Side-chain variants of a nanobody against a DUF4102 domain-containing protein

The surface that the nanobody covers on its target, a DUF4102 domain-containing protein, is built from several strands and the neighbouring loops and helices. It mixes aromatic and aliphatic side chains with polar and charged ones. All structures and binding outcomes described here are computed predictions, not measurements.

The target sequence is: MKLSKQQKEDLIKELSLPWGSVNLMCDGYLVSLNVERKTAMTFRVYTYVNGLMKAAWVIGSNPAPEQKFLRQSVRPNLSPAKRSKMEKALGKRHVSKDPYFSGSYTIYLPDWSTGKAAINHLCKVCESITIPSKAEAQAIIEAGAAAAKQSKESKHESEEQRAAA

The starting nanobody sequence is: EVQLVESGGGVVQPGRSLRLSCAASGFTVSDYQMHWVRQAPGKGLEWIGNIDSDGSTDYNPSLKSLVTISRDDSTNTLYLQMNSLRAEDTAIYYCARMNDFVYGYTVFDFYWGKGTLVTVSS

Predicted starting complex, target first:
């Protein structure tokens, strides 16, 4: 149900390699971590849930269970640049006195600087983590890709039929 | 080079309407899922809605009756129409390119504009 110390070390070692890849079953979801190039000189570890990373999870105005597997980035409501813009618009006194301007918000991002950070996060937030077989993981990944493709094809076909009529 | 440039912000009186624009360059806007997001005092980052490559839209339920997202493919421009503006709609408004990504086909790719300020004030 939880990863052993040796299992964690093996996963982190795989995720230290360029193009390293691991799959975990976490609380009933397939969570995939892939080392992928971000720039010509940098790699990051990217998270997918059941074969997908959906844009809707990032901002999270409607909560999604997949968000718990992602990197939380807690940000102040006003960055220095955005604070300057708001102060010009609303006045410095107004911005400094509004209690909401001292607050923060959360955004959910798929990328991690290291595999250790990603693995430690999953161990912290998940009640059950197991290592699936390659076949089991691949089947879930392929099902996710197929469902995303089929949804787009269904919308396209419906629009064409309606326009032709 | 991917760029998103929002415009159309400014000071507007309560009850009025305003249309924001997002000029895209370096990609074709109709090939991607495009979003509007705002950052307002006291609310943090709030998703407004999106328009998918097939033209279908989805909206934050709390804003759905007040906003409309559209695009003009001939000018490669995304729009946000906002009606019945209130003081609480004062925010920096951003457009963003944020696709869903399928495992195995990725470079993760997530772009935001620099924002345009809307101030709703008398």
């Amino acid at each position: 149900m939880k990863l052993s110390k040796q299992q964690k070390e093996d996963l982190i070692k795989e995720l230290s390699l360029p193009w390293g890849s691991v799959n975990l079953m976490c609380d009933g979801y397939l969570v995939s971590l892939n080392v992928e190039r971000k720039t010509a000189m940098t790699f990051r570890v990217y998270t997918y849930v059941n074969g997908l990373m959906k844009a809707a999870w990032v901002i999270g105005s409607n909560p999604a269970p997949e968000q718990k597997f992602l990197r939380q980035s807690v940000r102040p409501n006003l960055s220095p640049a955005k604070r300057s813009k708001m102060e010009k618009a609303l006045g410095k006194r107004h911005v400094s006195k509004d209690p909401y301007f001292s607050g923060s918000y959360t955004i959910y991002l798929p990328d991690w600087s290291t595999g250790k950070a990603a693995i430690n996060h999953l161990c912290k937030v998940c009640e059950s983590i197991t290592i699936p077989s390659k076949a089991e993981a691949q089947a879930i990944i392929e099902a996710g890709a197929a469902a995303a493709k089929q949804s787009k094809e269904s919308k396209h076909e419906s629009e064409e039929q309606r326009a032709a009529a | 080079e991917v760029q998103l440039v929002e415009s159309g912000g400014g000071v507007v009186q309560p009850g009025r309407s305003l249309r924001l624009s997002c000029a895209a360059s370096g990609f074709t806007v109709s090939d991607y899922q495009m979003h509007w997001v705002r950052q307002a005092p006291g609310k943090g980052l709030e998703w407004i809605g999106n328009i998918d490559s097939d033209g279908s839209t989805d909206y934050n339920p709390s804003l759905k009756s007040l906003v409309t997202i559209s695009r003009d493919d001939s000018t490669n421009t995304l729009y946000l129409q906002m009606n019945s503006l209130r003081a609480e709609d004062t925010a920096i408004y951003y457009c963003a390119r944020m696709n869903d990504f399928v495992y195995g086909y990725t470079v993760f790719d997530f772009y935001w504009g620099k924002g345009t300020l809307v101030t709703v004030s008398s």

Residues are numbered sequentially along each chain, not by an antibody scheme. At the start, the binder's CDR3 loop makes most of the contacts, its framework residues Val37, Trp47 and Trp112 gather around target Ile59, and CDR2 reaches target Lys155. Each mutant is made from and compared with the baseline, the best design so far.

The mutation p.Thr106Ile replaces a CDR3 threonine that hydrogen-bonds to target Tyr48. Predicted binding is essentially unchanged, and the starting design remains the baseline. Isoleucine gives up that bond and rests against target Glu36, while the framework gains contacts with target Asn62 and Asn77, so losses and gains may cancel.

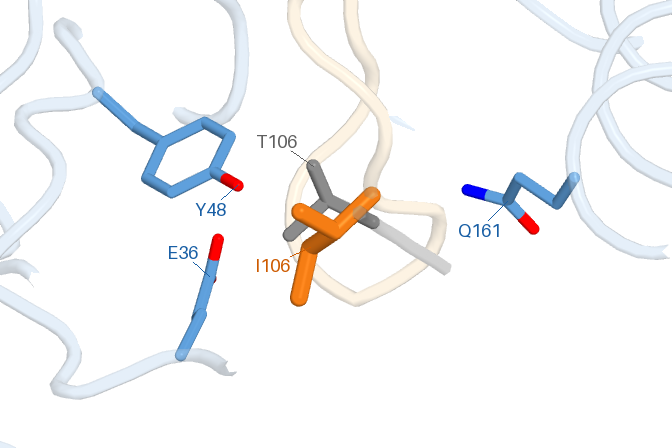
The p.Thr106Ile site, with the old side chain in gray, the new one in orange, and target Glu36, Tyr48 and Gln161 in blue. Dashes in these pictures mark polar contacts in a single prediction; the description keeps to bonds found in a majority of the models.

In p.Tyr103Met, the CDR3 residue replaced hydrogen-bonds to target Ser21 and Asn34, lies against Ser32, Asn34, Tyr48, Gly51 and Ile141, and pairs its backbone with that of Gly51. The mutant is predicted to bind about as well as the baseline and is not kept. Methionine preserves the packing and backbone pairing without the side-chain hydrogen bonds, suggesting that filling this site matters more than the hydroxyl does.

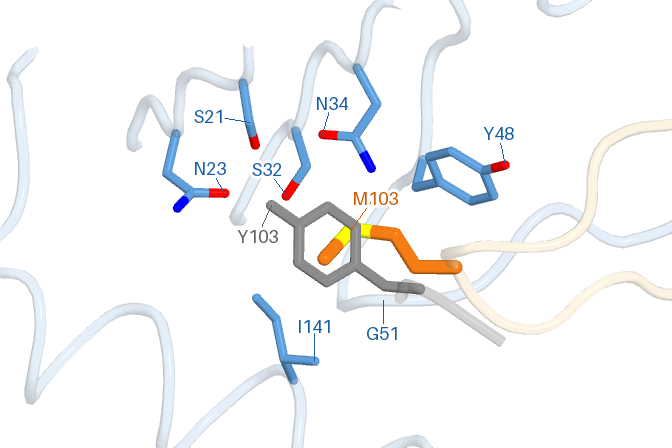
The p.Tyr103Met site with target Ser21, Ser32, Asn34, Tyr48 and Ile141.

CDR3 Asn99, which only grazes target Met53 and Ala55, is shortened by p.Asn99Ser. There is no appreciable change in predicted binding, and the baseline stands. Serine is just as peripheral, which may explain the tolerance, although binder Thr106 loses its bond to target Tyr48.

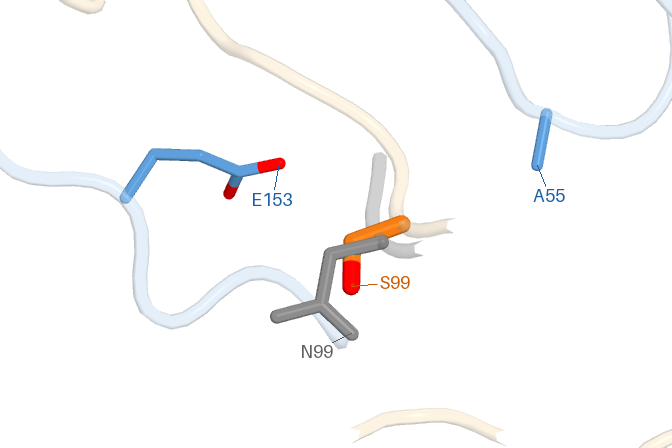
The p.Asn99Ser site with target Ala55 and Glu153.

The double mutant p.Asn99Phe/p.Val107Trp alters the same asparagine and a CDR3 valine that lightly brushes target Arg37. It is predicted to bind more weakly and is set aside. No reliable pose emerges; the large rings may crowd the loop, but neither can be blamed individually.

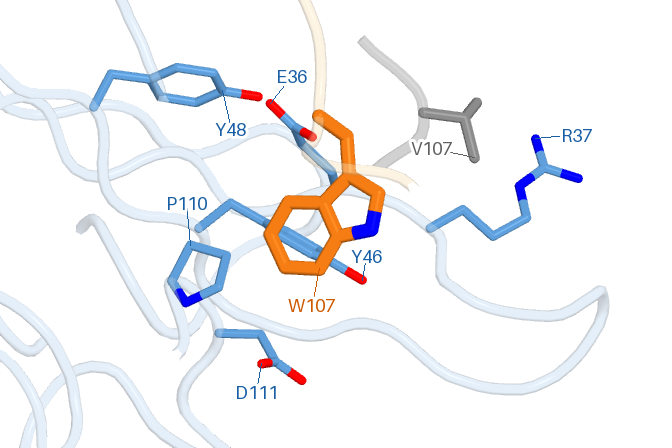
The p.Val107Trp site, laid onto the earlier design's pose, with target Glu36, Arg37, Tyr46 and Pro110.

With p.Phe108Leu, an aliphatic side chain replaces a CDR3 ring that sits against target Tyr46 and Pro110. Predicted binding is reduced, so phenylalanine stays. The mutant cannot be placed with confidence, though a flat ring plausibly suits tyrosine and proline neighbours better than a branched chain does.

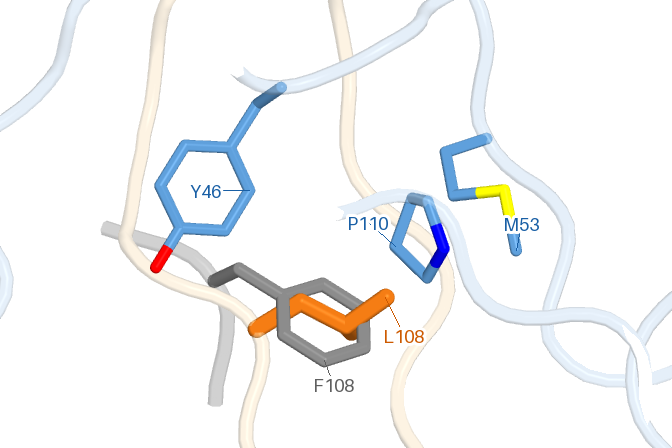
The p.Phe108Leu site with target Tyr46, Met53 and Pro110.

The mutation p.Thr106Ala trims the CDR3 threonine that bonds to target Tyr48. This mutant is predicted to bind more tightly and becomes the baseline. Ala106 packs against target Tyr46 and hydrogen-bonds through its backbone to Glu36 and Tyr48, although binder Trp112 loses contact with target Ile59. Since isoleucine brought no gain, small size probably helps by letting the main chain approach the target's strands.

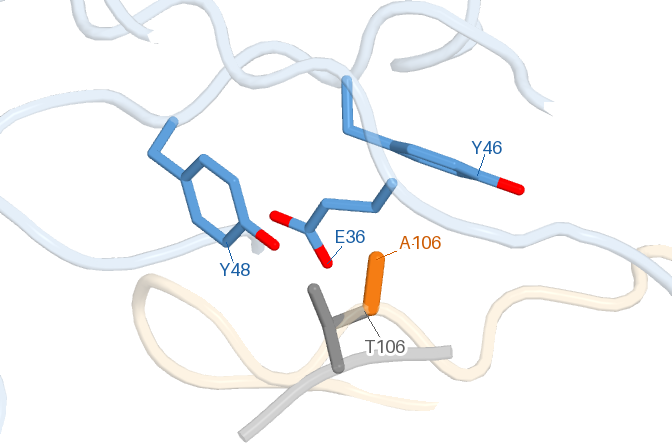
The p.Thr106Ala site with target Glu36, Tyr46 and Tyr48.

In CDR2, p.Asp54Gln neutralises an aspartate that forms a salt bridge with target Lys155 but also lies near the like charge of Glu159. Predicted binding is greatly reduced, and aspartate is retained. Glutamine makes only glancing contact with target Lys152, so the salt bridge apparently outweighs any repulsion relieved.

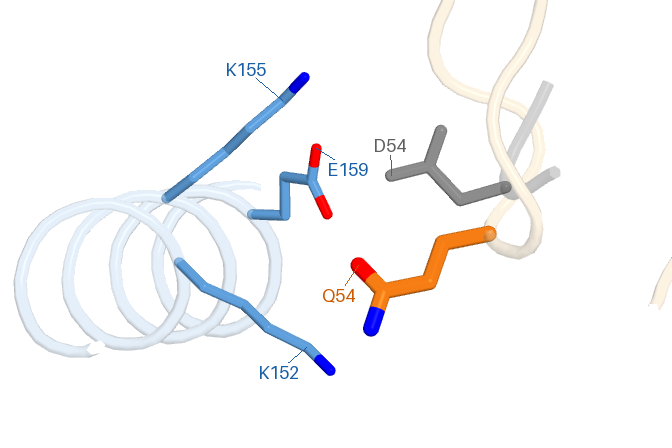
The p.Asp54Gln site with target Lys152, Lys155 and Glu159.

The mutation p.Tyr103Trp enlarges the CDR3 ring that bonds to target Ser21 and Asn34 and lies against Tyr48 and Ile141. The mutant is predicted to bind worse and is dropped. Tryptophan keeps most of the packing and bonds to target Ser32 instead. Because methionine manages without tyrosine's side-chain bonds, the bulk of the indole is the likelier cause.

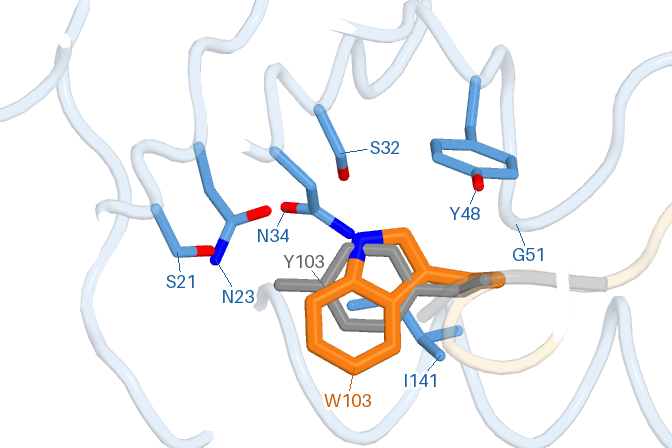
The p.Tyr103Trp site with target Ser32, Asn34, Tyr48, Gly51 and Ile141.

CDR3 Phe108, which in this baseline contacts target Leu109 and Pro110, is changed by p.Phe108Val. Much weaker binding is predicted, and the baseline holds. The pose is uncertain, but the result fits that for leucine: a still shorter side chain presumably covers even less of this nonpolar patch.

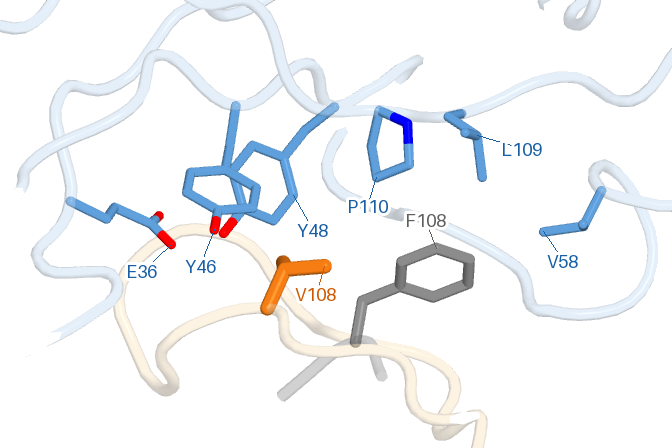
The p.Phe108Val site with target Tyr46, Val58, Leu109 and Pro110.

The pair p.Tyr103Leu/p.Gly104Ala alters the CDR3 tyrosine lodged against target Tyr48 and Ile141, and the adjacent glycine, which skims target Asn34, Glu36 and Tyr48. This mutant is predicted to bind far worse and is discarded. It has no dependable pose. Branched leucine may fit poorly, or alanine may restrict the loop, and the effects cannot be separated.

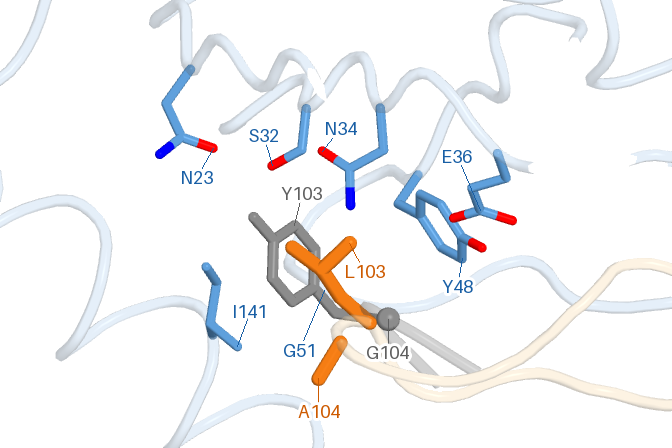
The p.Tyr103Leu/p.Gly104Ala sites with target Ser32, Asn34, Glu36 and Tyr48.

On its own, p.Gly104Lys puts a long, positive side chain where that glycine passes target Asn34, Glu36 and Tyr48. Predicted binding is reduced, so glycine remains. Lysine leans on target Asn34 without forming a salt bridge to Glu36, while binder Asp52 pairs with target Lys152 and binder Met98 meets target Ala55. These added contacts do not explain the loss; the loop may need glycine's flexibility.

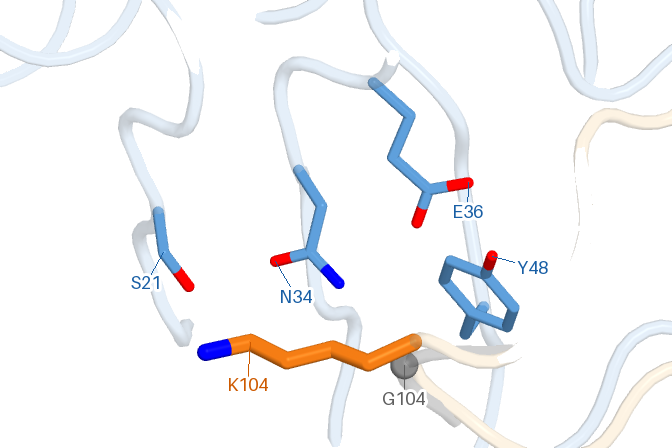
The p.Gly104Lys site with target Ser21, Asn34, Glu36 and Tyr48.

In p.Tyr103Gly/p.Phe108Ile, CDR3 exchanges both the ring beside target Tyr48 and Ile141 and the ring on target Leu109 and Pro110. The mutant is predicted to bind much more weakly and is not carried forward. Its placement is unresolved. Packing is probably lost at both sites, in unknown proportions.

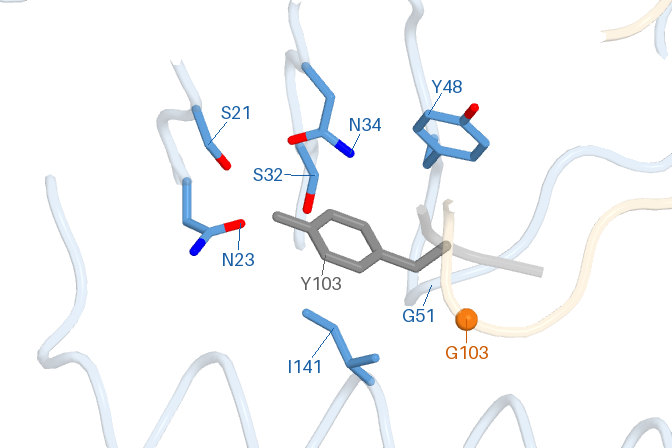
The p.Tyr103Gly site with target Ser32, Asn34, Tyr48, Gly51 and Ile141.

The mutation p.Tyr103Lys introduces a charge where the tyrosine bonds to target Ser21 and Asn34 and touches Ile141. Worse binding is predicted, leaving the baseline in place. Lysine hydrogen-bonds to target Asn23 and keeps the backbone pairing, but no longer contacts Ile141. As the similarly flexible methionine is tolerated, the cost may lie in partly burying a charge.

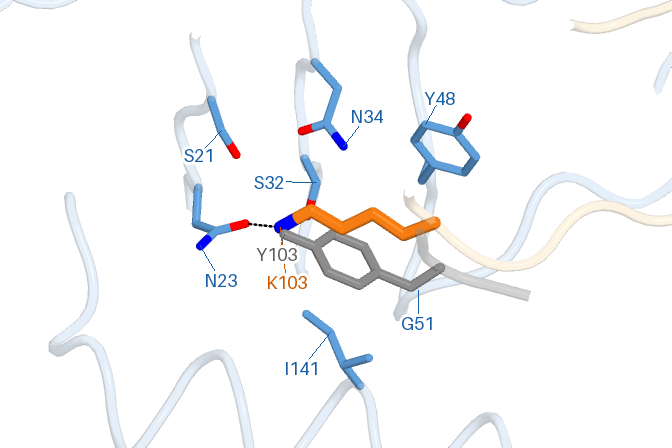
The p.Tyr103Lys site with target Asn23, Ser32, Asn34, Tyr48 and Ile141.

Near the end of CDR3, p.Phe110Glu puts an acid in place of a ring that rests on target Val58, Ile107 and Leu109. Predicted binding is improved, and this mutant, which also carries Ala106, becomes the baseline. Glu110 forms a salt bridge with target Arg75 while still touching Leu109. Binder Phe108 now reaches target Val58, and binder Trp112 regains target Ile59. The charge pair and repacking seem to more than repay the lost ring.

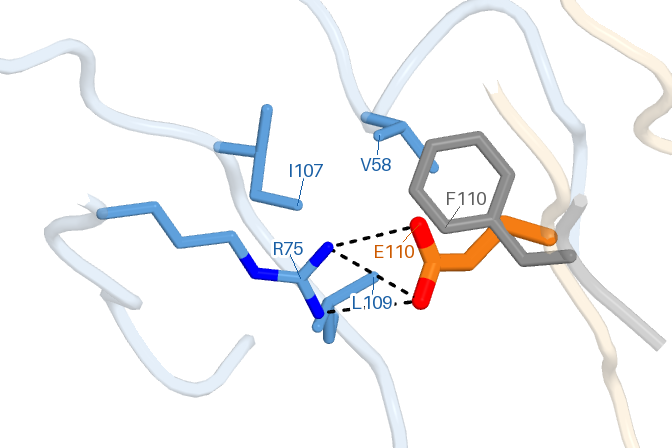
The p.Phe110Glu site with target Val58, Arg75, Ile107 and Leu109.

The mutant p.Ser56Asp/p.Tyr103Asn changes a CDR2 serine lying against target Lys155, together with the CDR3 tyrosine bonded to target Ser21 and Asn34. It is predicted to bind more weakly, and neither mutation is kept. Asp56 touches target Lys155 without a salt bridge, while Asn103 bonds to target Ser32 and Asn34 and retains much of the packing. A small polar amide may fill the site less well, but the aspartate could also contribute.

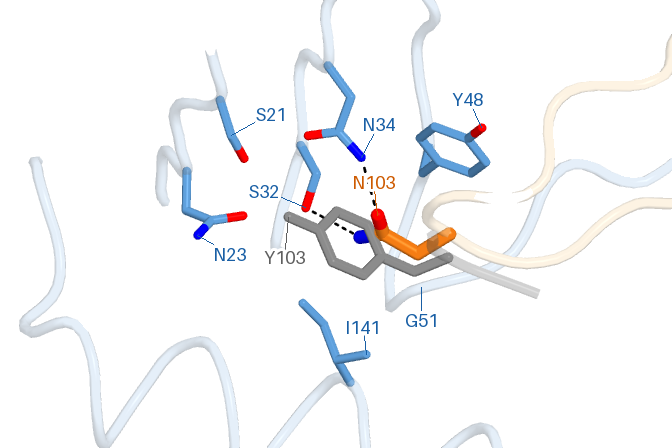
The p.Tyr103Asn site with target Ser32, Asn34, Tyr48, Gly51 and Ile141.

Within CDR3, p.Phe101Tyr/p.Val107Asp changes a phenylalanine whose backbone pairs with target Met53 and a valine that now lies against target Tyr46. This mutant is predicted to bind far more tightly, and both mutations are kept. Tyr101 retains the pairing, nestles among target Tyr46, Tyr48, Met53 and Pro110, and hydrogen-bonds to the backbone of Thr47. Asp107 has no persistent target contact. Elsewhere, binder Met98 gains contact with target Ile59, and binder Tyr103 loses its bond to target Asn34. The new hydroxyl may anchor the ring and the aspartate may suit an exposed position, but neither mutation is tested alone.

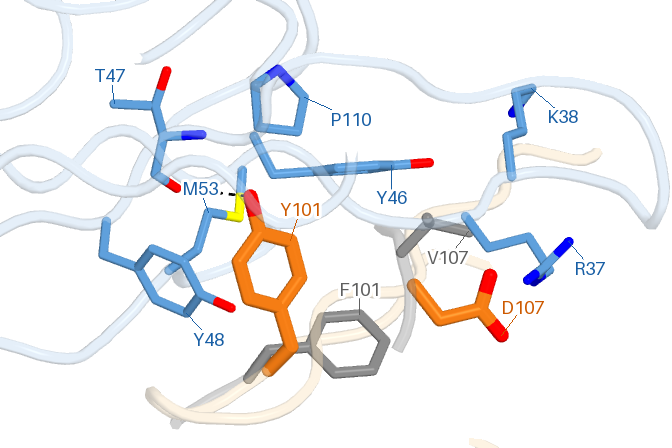
The p.Phe101Tyr/p.Val107Asp sites with target Arg37, Tyr46, Thr47, Tyr48, Met53 and Pro110.

The best design overall is p.Phe101Tyr/p.Thr106Ala/p.Val107Asp/p.Phe110Glu. It is predicted to bind far better than the starting nanobody, and its interface is modelled with confidence.

Its sequence is: EVQLVESGGGVVQPGRSLRLSCAASGFTVSDYQMHWVRQAPGKGLEWIGNIDSDGSTDYNPSLKSLVTISRDDSTNTLYLQMNSLRAEDTAIYYCARMNDYVYGYADFDEYWGKGTLVTVSS

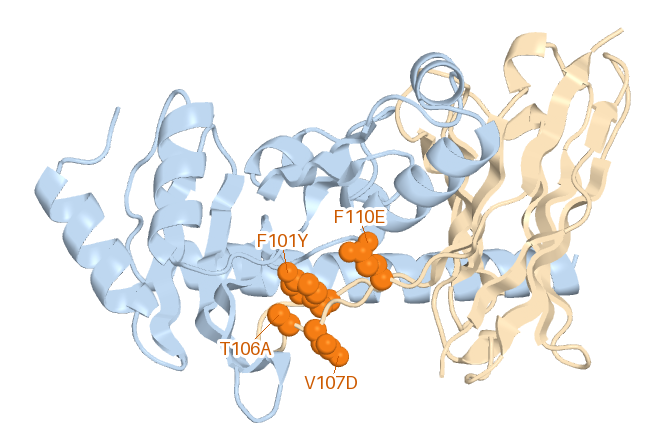
The whole final complex, with the target in pale blue, the binder in pale orange and the side chains that differ from the start as orange spheres.

Against this target, the predictions favor a CDR3 that packs around target Tyr46 and Tyr48 and pairs its backbone with Gly51 and Met53, supported by nonpolar framework residues around target Ile59. On the binder, they favor phenylalanine at 108, tyrosine at 103 (with methionine comparable in the starting design), glycine at 104, a small alanine at 106, and Tyr101 together with Asp107. Acidic side chains are favored where they can pair with a basic one: binder Glu110 with target Arg75, and binder Asp54 with target Lys155, although the latter bridge is not among the final design's modelled contacts. The changes to avoid, all predicted to weaken binding, are smaller aliphatic residues at 108, tryptophan or lysine at 103, lysine at 104, neutral glutamine at 54, and large aromatic residues at 99 and 107 together.